# Shaping a nanobody against an archaeal DUF2283 protein

Our target was a DUF2283 domain-containing protein from a Euryarchaeota archaeon. The site spanned helices, strands and loops, mixing hydrophobic side chains with charged ones.

Here is the target sequence: MMVWIELEDVVQLRIRMLLEIKPGLDIEYSIQEGNWALLTLKDGSRLIGFEFLESSDSWTRPDALLQYYEPADDGFYVGIIIPSSVLEDFKDMIFSIEEFPVTLLTYEDINIEGLVTV

And here is the starting nanobody: QVQLQESGGGLVQAGDSLRLSCAASGRTSVEDILGWFRQAPGKEREFVAGIIWTSGATHYADFVKGRFTISRDNVKNTVYLQMNSLKPEDTAVYYCAAVPALEFYLGDFEPAYWGQGTQVTVSS

Backbone model:
């Protein structure tokens, strides 16, 4: 049975996973126009990095690559969570740029298997 | 659980090259950096090089940039460290380890799993 899941529900699941890795992590998020979410990760006052929770189409926005690249190039943690259905097209975009140190996850990797993404 | 098995260490002369291998068996977390650390006698362990498992992107400690190269073989679940232009100060036990990428960037990481290590000795 396919279940529609809202982007905010995916965000909350991911926040829970991140807190299992580091229980005291400060996590803020915002839902962005174009159906994606930005998570900001801090350890106290220190910015650690970001996670980009993308939907099936949001990653094709003109400024996506730059939004990922700038913080990664500055030495911040960058995680990107992409629906499995677009993974290969997304990899083609990201892997065209060497030395692009991002952590790439699918919805399946965060235990949202077989769901239709928002 | 992941099991990590290092190989390729040995005794070499300054200026020589060595290639270390780390075979991973069992489950690796997709969020991990798989990498190399080293510990010289009387010193603390230090990061050498790592590869983000899912993207294949690499990280290097400043002191080894340009001399060492990390790579992976996804089919064999193996990570390699090619060490060129070795110096006596590279003498250490080299360990393969897995670290969640988030913990790596936090800078206060303690890998849950280490290999037994492989000795690299560089004589002048």
């Amino acid at each position: 049975m396919m279940v529609w899941i809202e982007l905010e529900d995916v965000v909350q699941l991911r926040i829970r996973m991140l807190l299992e890795i580091k229980p005291g992590l400060d996590i803020e998020y915002s839902i962005q126009e174009g159906n994606w979410a930005l998570l900001t990760l801090k350890d106290g006052s220190r910015l650690i990095g970001f996670e980009f929770l993308e939907s099936s189409d949001s990653w094709t926005r003109p400024d996506a690559l730059l939004q990922y690249y700038e913080p990664a190039d500055d030495g911040f943690y960058v995680g990107i969570i992409i629906p499995s259905s677009v993974l290969e097209d997304f990899k083609d975009m990201i892997f065209s740029i060497e030395e692009f140190p991002v952590t790439l996850l699918t919805y399946e990797d965060i235990n949202i298997e077989g769901l239709v993404t928002v | 659980q992941v099991q990590l098995q290092e190989s390729g260490g040995g005794l070499v002369q300054a200026g020589d090259s060595l290639r270390l291998s780390c075979a991973a068996s069992g489950r690796t977390s997709v969020e991990d950096i798989l990498g190399w650390f080293r510990q010289a006698p009387g010193k603390e362990r230090e990061f050498v090089a790592g590869i983000i498992w899912t993207s294949g992107a690499t990280h290097y400690a400043d002191f080894v940039k340009g001399r060492f190269t990390i790579s992976r073989d996804n089919v064999k679940n193996t990570v390699y460290l090619q060490m060129n232009s070795l110096k006596p100060e590279d003498t250490a036990v080299y360990y393969c380890a897995a670290v969640p990428a988030l913990e790596f960037y936090l800078g206060d990481f303690e890998p849950a799993y280490w290999g037994q290590g492989t000795q690299v000795t560089v004589s002048s």

Residues are numbered sequentially along each chain, without an antibody numbering scheme. All the structures and binding effects you will meet were computed, so experiments might tell a different story.

## 1. E31I + T54M + A57F + L106Y

We began with E31I + T54M + A57F + L106Y, a large predicted loss. The binder's Glu31 had formed a salt bridge with target Arg14, which isoleucine cannot do, and the other swaps added bulk at existing contacts. No reliable pose emerged, so we could not single out a cause, and the starting design stayed.

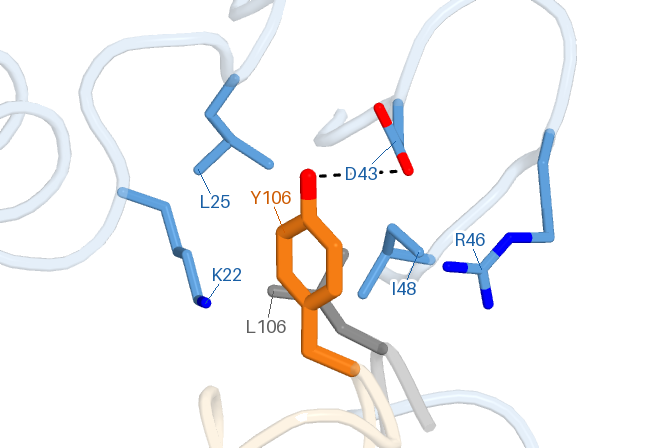
L106Y beside target Lys22, Asp43, Arg46 and Ile48, with the old side chain gray, the new one orange and target residues blue. Each close-up shows one of several predicted models, with close polar atoms joined by dashes; the text follows the consensus of the predictions, so the two can differ.

## 2. I52F + Y105E

With I52F + Y105E, predicted affinity was much lower. In CDR2, the binder's Ile52 had rested on target Pro101, while in CDR3 its Tyr105 lay against target Gly75, Phe76 and Tyr77. Glutamate probably replaced that broad ring poorly, though the variant's placement was too uncertain to tell.

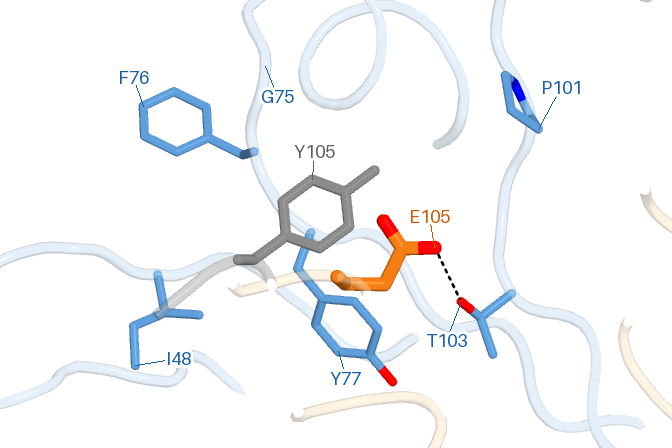
Y105E with target Gly75, Phe76 and Tyr77.

## 3. L102G + Y105T

The predicted effect of L102G + Y105T was strongly negative. The binder's Leu102 had touched target Ile21 and Tyr77, so both swaps took away side-chain surface around Tyr77. That plausibly cost packing, but there was no dependable pose to inspect.

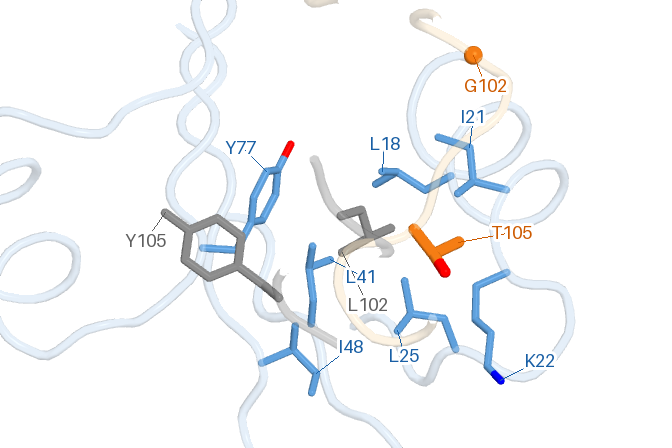
Y105T and L102G, overlaid on the earlier pose, near target Ile21, Ile48 and Tyr77.

## 4. I52M + T54G

Under I52M + T54G, the modelled interface deteriorated. The binder's Thr54 had sat against target Leu104 and hydrogen-bonded to its backbone, whereas glycine, with no hydroxyl, held no lasting contact. The binder's Met52 met target Thr103 instead of Pro101, and its Tyr105 lost target Gly75. We kept the starting design.

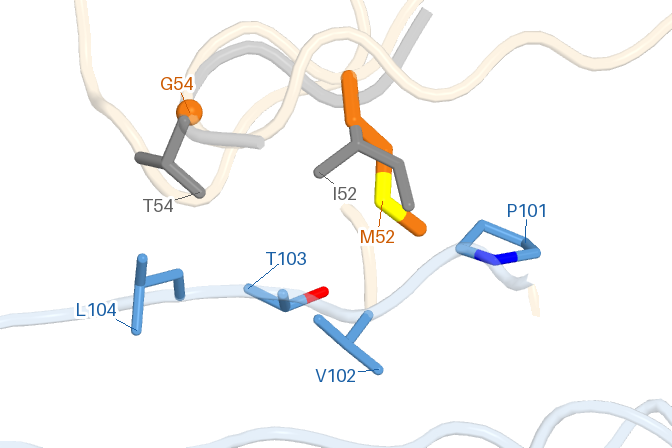
I52M and T54G along target Pro101 to Leu104.

## 5. A57P + Y105T

A57P + Y105T was computed to be highly unfavorable. The binder's Ala57 had leaned on target Pro101, and proline may have constrained CDR2 awkwardly there. But the ring of binder Tyr105 was also gone, and an unresolved pose left either explanation open.

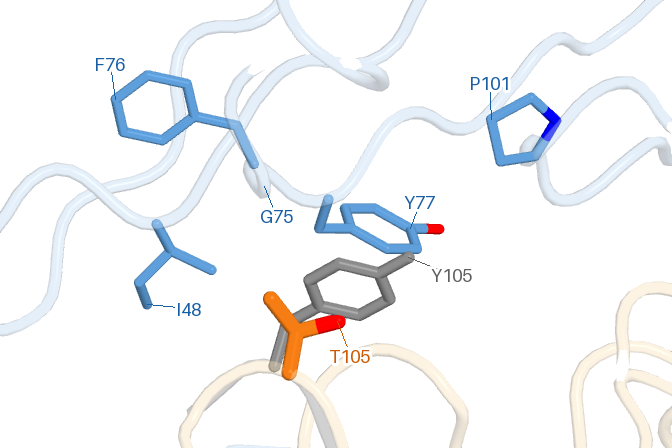
Y105T near target Gly75, Phe76 and Tyr77.

## 6. E31Y + H59V + P100L + L102Y

Next came E31Y + H59V + P100L + L102Y, and predicted affinity fell sharply. The binder's His59 had made no persistent contact, and its Pro100 only grazed target Ile21. Losing the charge facing target Arg14, or crowding a ring between target Ile21 and Tyr77, seemed likelier causes, although the model could not place this variant convincingly.

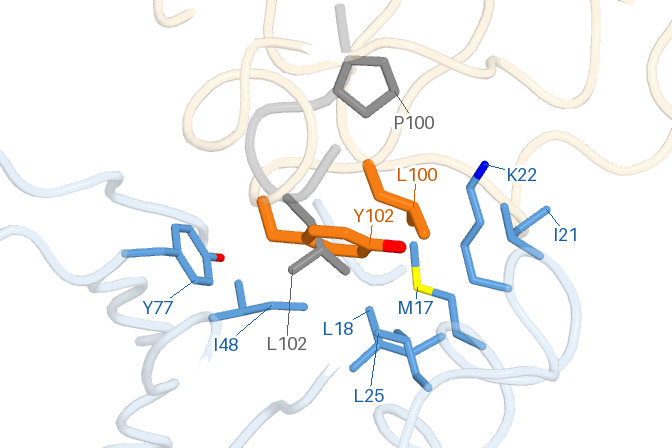
L102Y and P100L near target Leu18, Ile21 and Tyr77.

## 7. Y105H + L106P

For Y105H + L106P, the predicted loss was large. The binder's Leu106 had contacted target Lys22, Asp43 and Ile48, and its backbone hydrogen-bonded to target Arg46. Proline lacks an amide hydrogen and restricts the backbone, so it may have upset that arrangement, while histidine offered a smaller, more polar ring next door. No trustworthy pose was available to check.

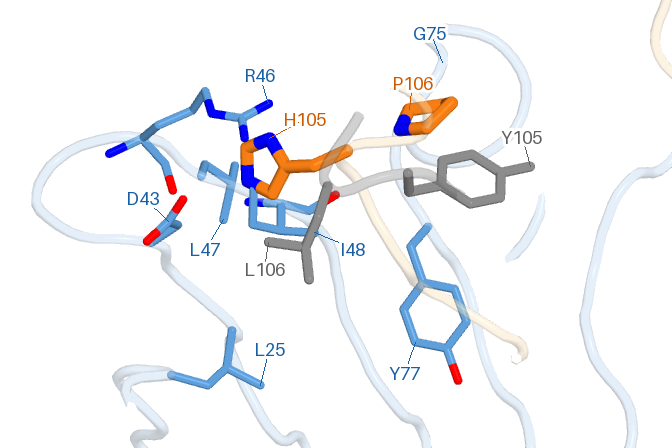
L106P and Y105H, overlaid on the earlier pose, with target Arg46, Ile48 and Tyr77.

## 8. E31I + A101L

E31I + A101L had a strongly negative predicted effect. Again the partner of target Arg14 was removed, and leucine may have been too big where the binder's Ala101 met target Tyr77. The binding geometry remained uncertain.

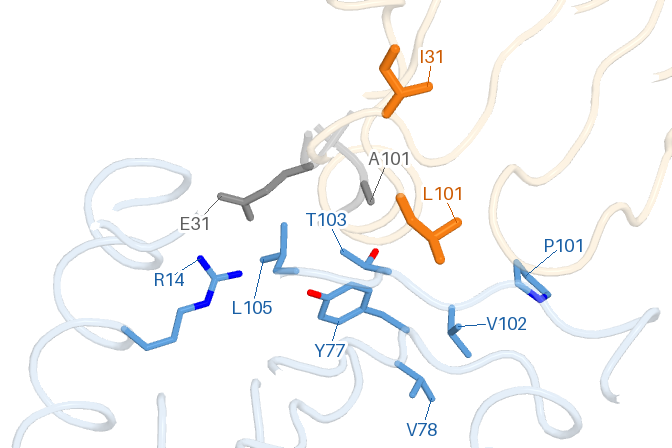
A101L and E31I with target Arg14, Tyr77 and Leu105.

## 9. A57L + L102P

The pair A57L + L102P was computed to be very unfavorable. It added bulk facing target Pro101 and shortened the side chain that had reached target Ile21 and Tyr77. Either could have spoiled the fit, and no credible pose distinguished them. The starting design remained the best design so far.

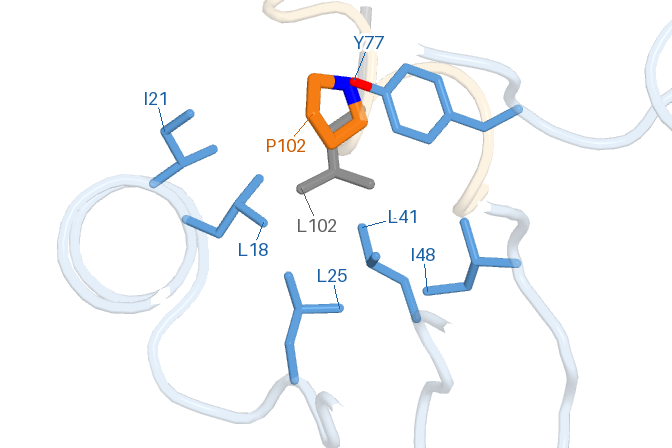
L102P near target Ile21, Leu25 and Tyr77.

## 10. V30Y + T54Y

Predicted affinity was lower with V30Y + T54Y. In CDR1, the binder's Val30 had touched target Leu105 and Asp109, but tyrosine merely brushed target Lys91, Thr103 and Leu104. The binder's Tyr54 lay against target Lys91, Phe95 and Leu104, without the old hydrogen bond.

Elsewhere, binder Ala101 gained target Thr103, but the salt bridge to target Arg14 disappeared, as did binder Ser55's hydrogen bond and packing with target Val102. The rings seemed to buy surface contact at the expense of polar anchors, and we set them aside.

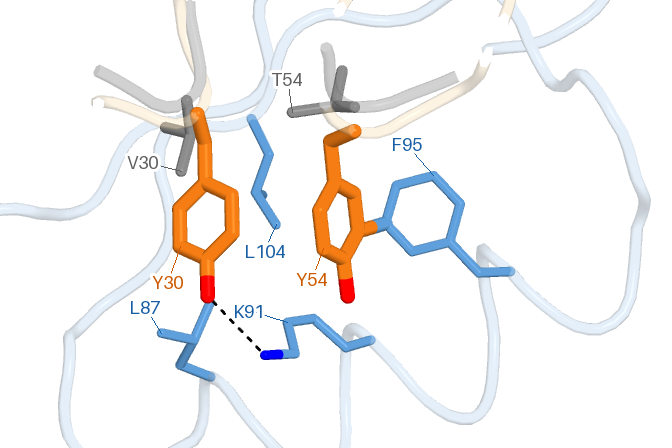
T54Y and V30Y, with the old binder overlaid on the new pose, near target Lys91, Phe95 and Leu104.

## 11. V30N + T54S

At the same positions, V30N + T54S gave a predicted gain. The binder's Asn30 gave up target Leu105 but hydrogen-bonded to target Asp109, whose carboxylate suits an amide donor. Its Ser54 kept a hydroxyl and the bond to the backbone of target Leu104, and its Ala101 picked up target Thr103. The new hydrogen bond was a plausible reason, though neither swap was tested alone. This became the best design so far.

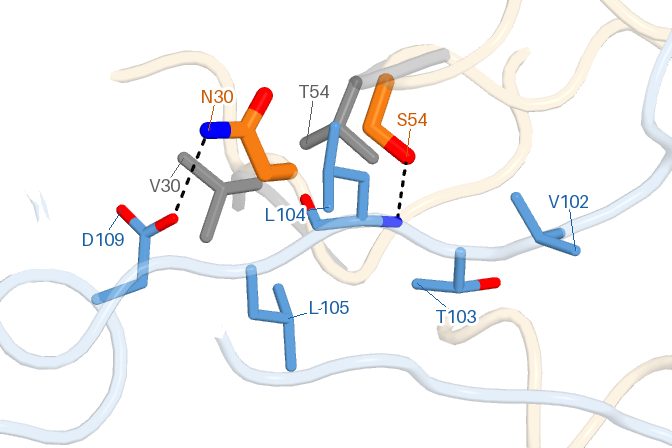
T54S and V30N with target Leu104, Leu105 and Asp109.

## 12. E31S + A57Y + Y105V + L106F

On that new background, E31S + A57Y + Y105V + L106F brought a large predicted loss. It removed the acid facing target Arg14 and the ring beside target Tyr77, while adding rings near target Pro101 and Ile48. Without a reliable pose, we could not apportion the damage.

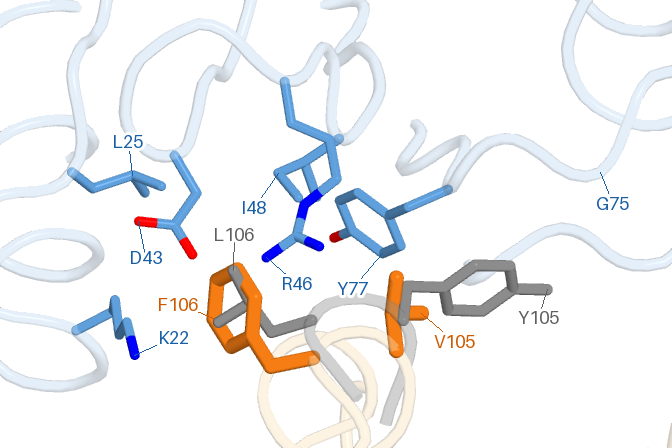
L106F and Y105V near target Lys22, Ile48 and Tyr77.

## 13. I52Q + Y105D

The modelled interface deteriorated badly with I52Q + Y105D. The binder's Gln52 hydrogen-bonded to target Thr103 but abandoned isoleucine's contacts with target Pro101 and Val102. Its Asp105 retained target Tyr77 while losing Gly75 and Phe76.

Binder Leu102 gained target Leu41, but binder Ser55 stopped packing against target Val102, and the backbone bond to target Arg46 broke. Apparently the new contacts were poor compensation, and we discarded both swaps.

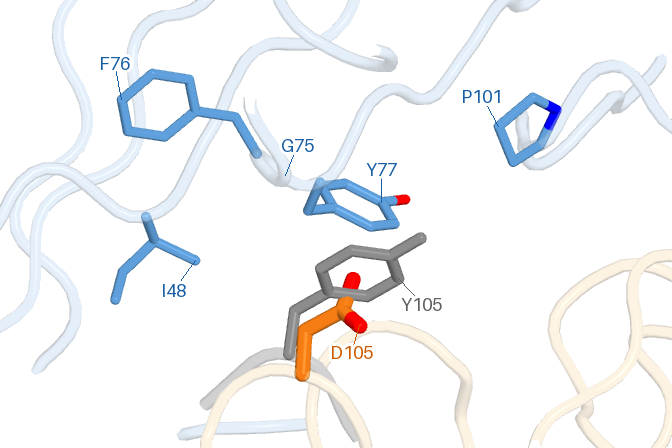
Y105D with target Gly75, Phe76 and Tyr77.

## 14. E103L + L106A

With E103L + L106A, the modelled interface improved. The binder's Glu103 had touched target Ile21, and leucine reached both Ile21 and Lys22, perhaps suiting that largely nonpolar surface better. The binder's Ala106 let go of target Asp43 but kept Lys22, Ile48 and the backbone bond to Arg46, so a methyl group seemed sufficient there. We carried both swaps forward.

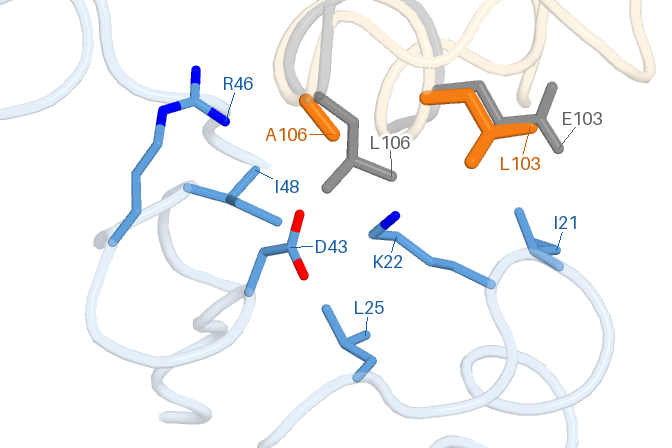
L106A and E103L with target Ile21, Lys22, Arg46 and Ile48.

## 15. E31L + A106G

E31L + A106G was computed to be strongly unfavorable. The binder's Leu31 lost both the salt bridge to target Arg14 and the contact with target Leu105. Its Gly106 still bonded to target Arg46 but no longer touched Lys22 or Ile48.

The changes spread: binder Leu102 traded target Tyr77 for Leu25 and Ile48, binder Asn30 lost its bond to target Asp109, and binder Ser55 lost packing with target Val102. Removing two supports at once may have let the loops shift. Neither swap was kept.

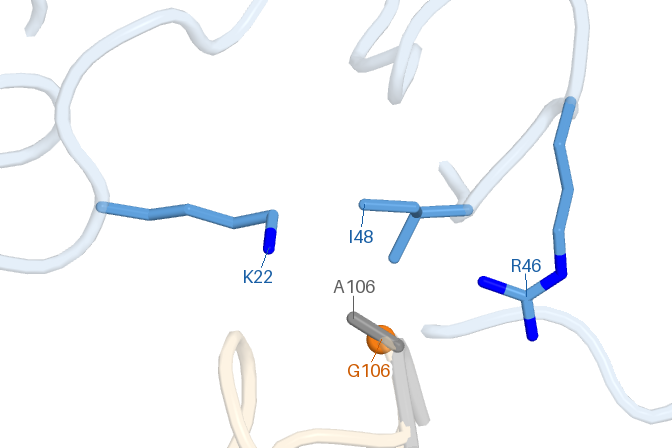
A106G near target Lys22, Arg46 and Ile48.

## 16. T28I + S55T + F109Y + P111K

The predicted effect of T28I + S55T + F109Y + P111K was positive. The binder's Thr55 preserved serine's hydrogen bond to the backbone of target Val102 and, perhaps through its extra methyl, also touched target Phe95. Binder positions 28 and 109 had no sustained contact before or after, its Lys111 just skimmed target Pro23, and its Ala101 lost target Thr103. These contacts did not fully explain the gain, but all four swaps were kept.

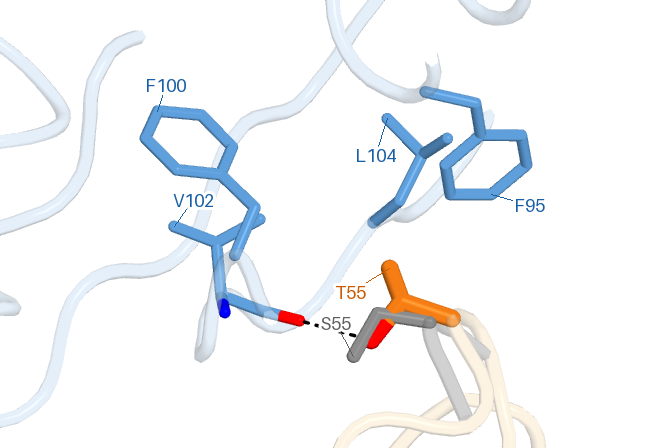
S55T with target Phe95, Val102 and Leu104.

## What this target wants from a binder

The best design overall came from trial 16 and was a large predicted gain over the start, with a confidently modelled interface. It carried T28I + V30N + T54S + S55T + E103L + L106A + F109Y + P111K.

Here is its sequence: QVQLQESGGGLVQAGDSLRLSCAASGRISNEDILGWFRQAPGKEREFVAGIIWSTGATHYADFVKGRFTISRDNVKNTVYLQMNSLKPEDTAVYYCAAVPALLFYAGDYEKAYWGQGTQVTVSS

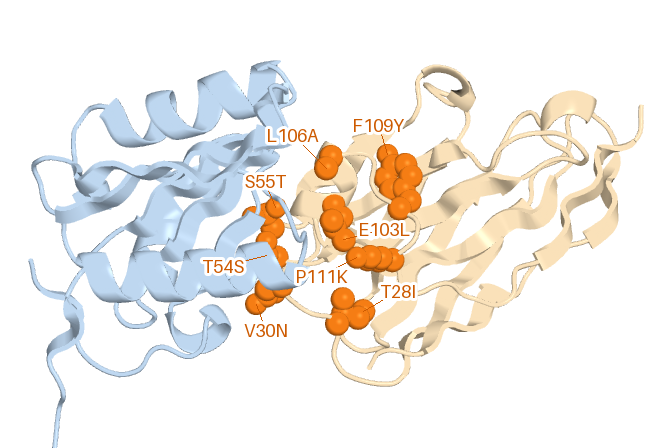
The final complex, with the target pale blue, the binder pale orange and side chains that differ from the start as orange spheres.

Because swaps always came in groups, each positional preference is an inference. In CDR1, the predictions favored a hydrogen-bond donor at binder position 30 for target Asp109, and glutamate at 31 for target Arg14. In CDR2, they favored isoleucine at 52 and alanine at 57 against target Pro101, with small hydroxyl side chains at 54 and 55 for the backbone of target Leu104 and Val102.

In CDR3, they favored alanine at binder position 101, leucines at 102 and 103, and tyrosine at 105, together covering target Ile21, Lys22 and Gly75 to Tyr77. Alanine sufficed at binder position 106, whose backbone held target Arg46. The final model also paired binder Asp108 with target Lys22, and the backbone of binder Thr58 with target Glu99, though no trial probed those positions.

Finally, the predictions argued against replacing binder Glu31, Ile52, Leu102 or Tyr105, adding bulk at 54, 57 or 101, and putting glycine, proline or an aromatic ring at 106. What they favored was a close hydrophobic fit, held by well-placed polar contacts.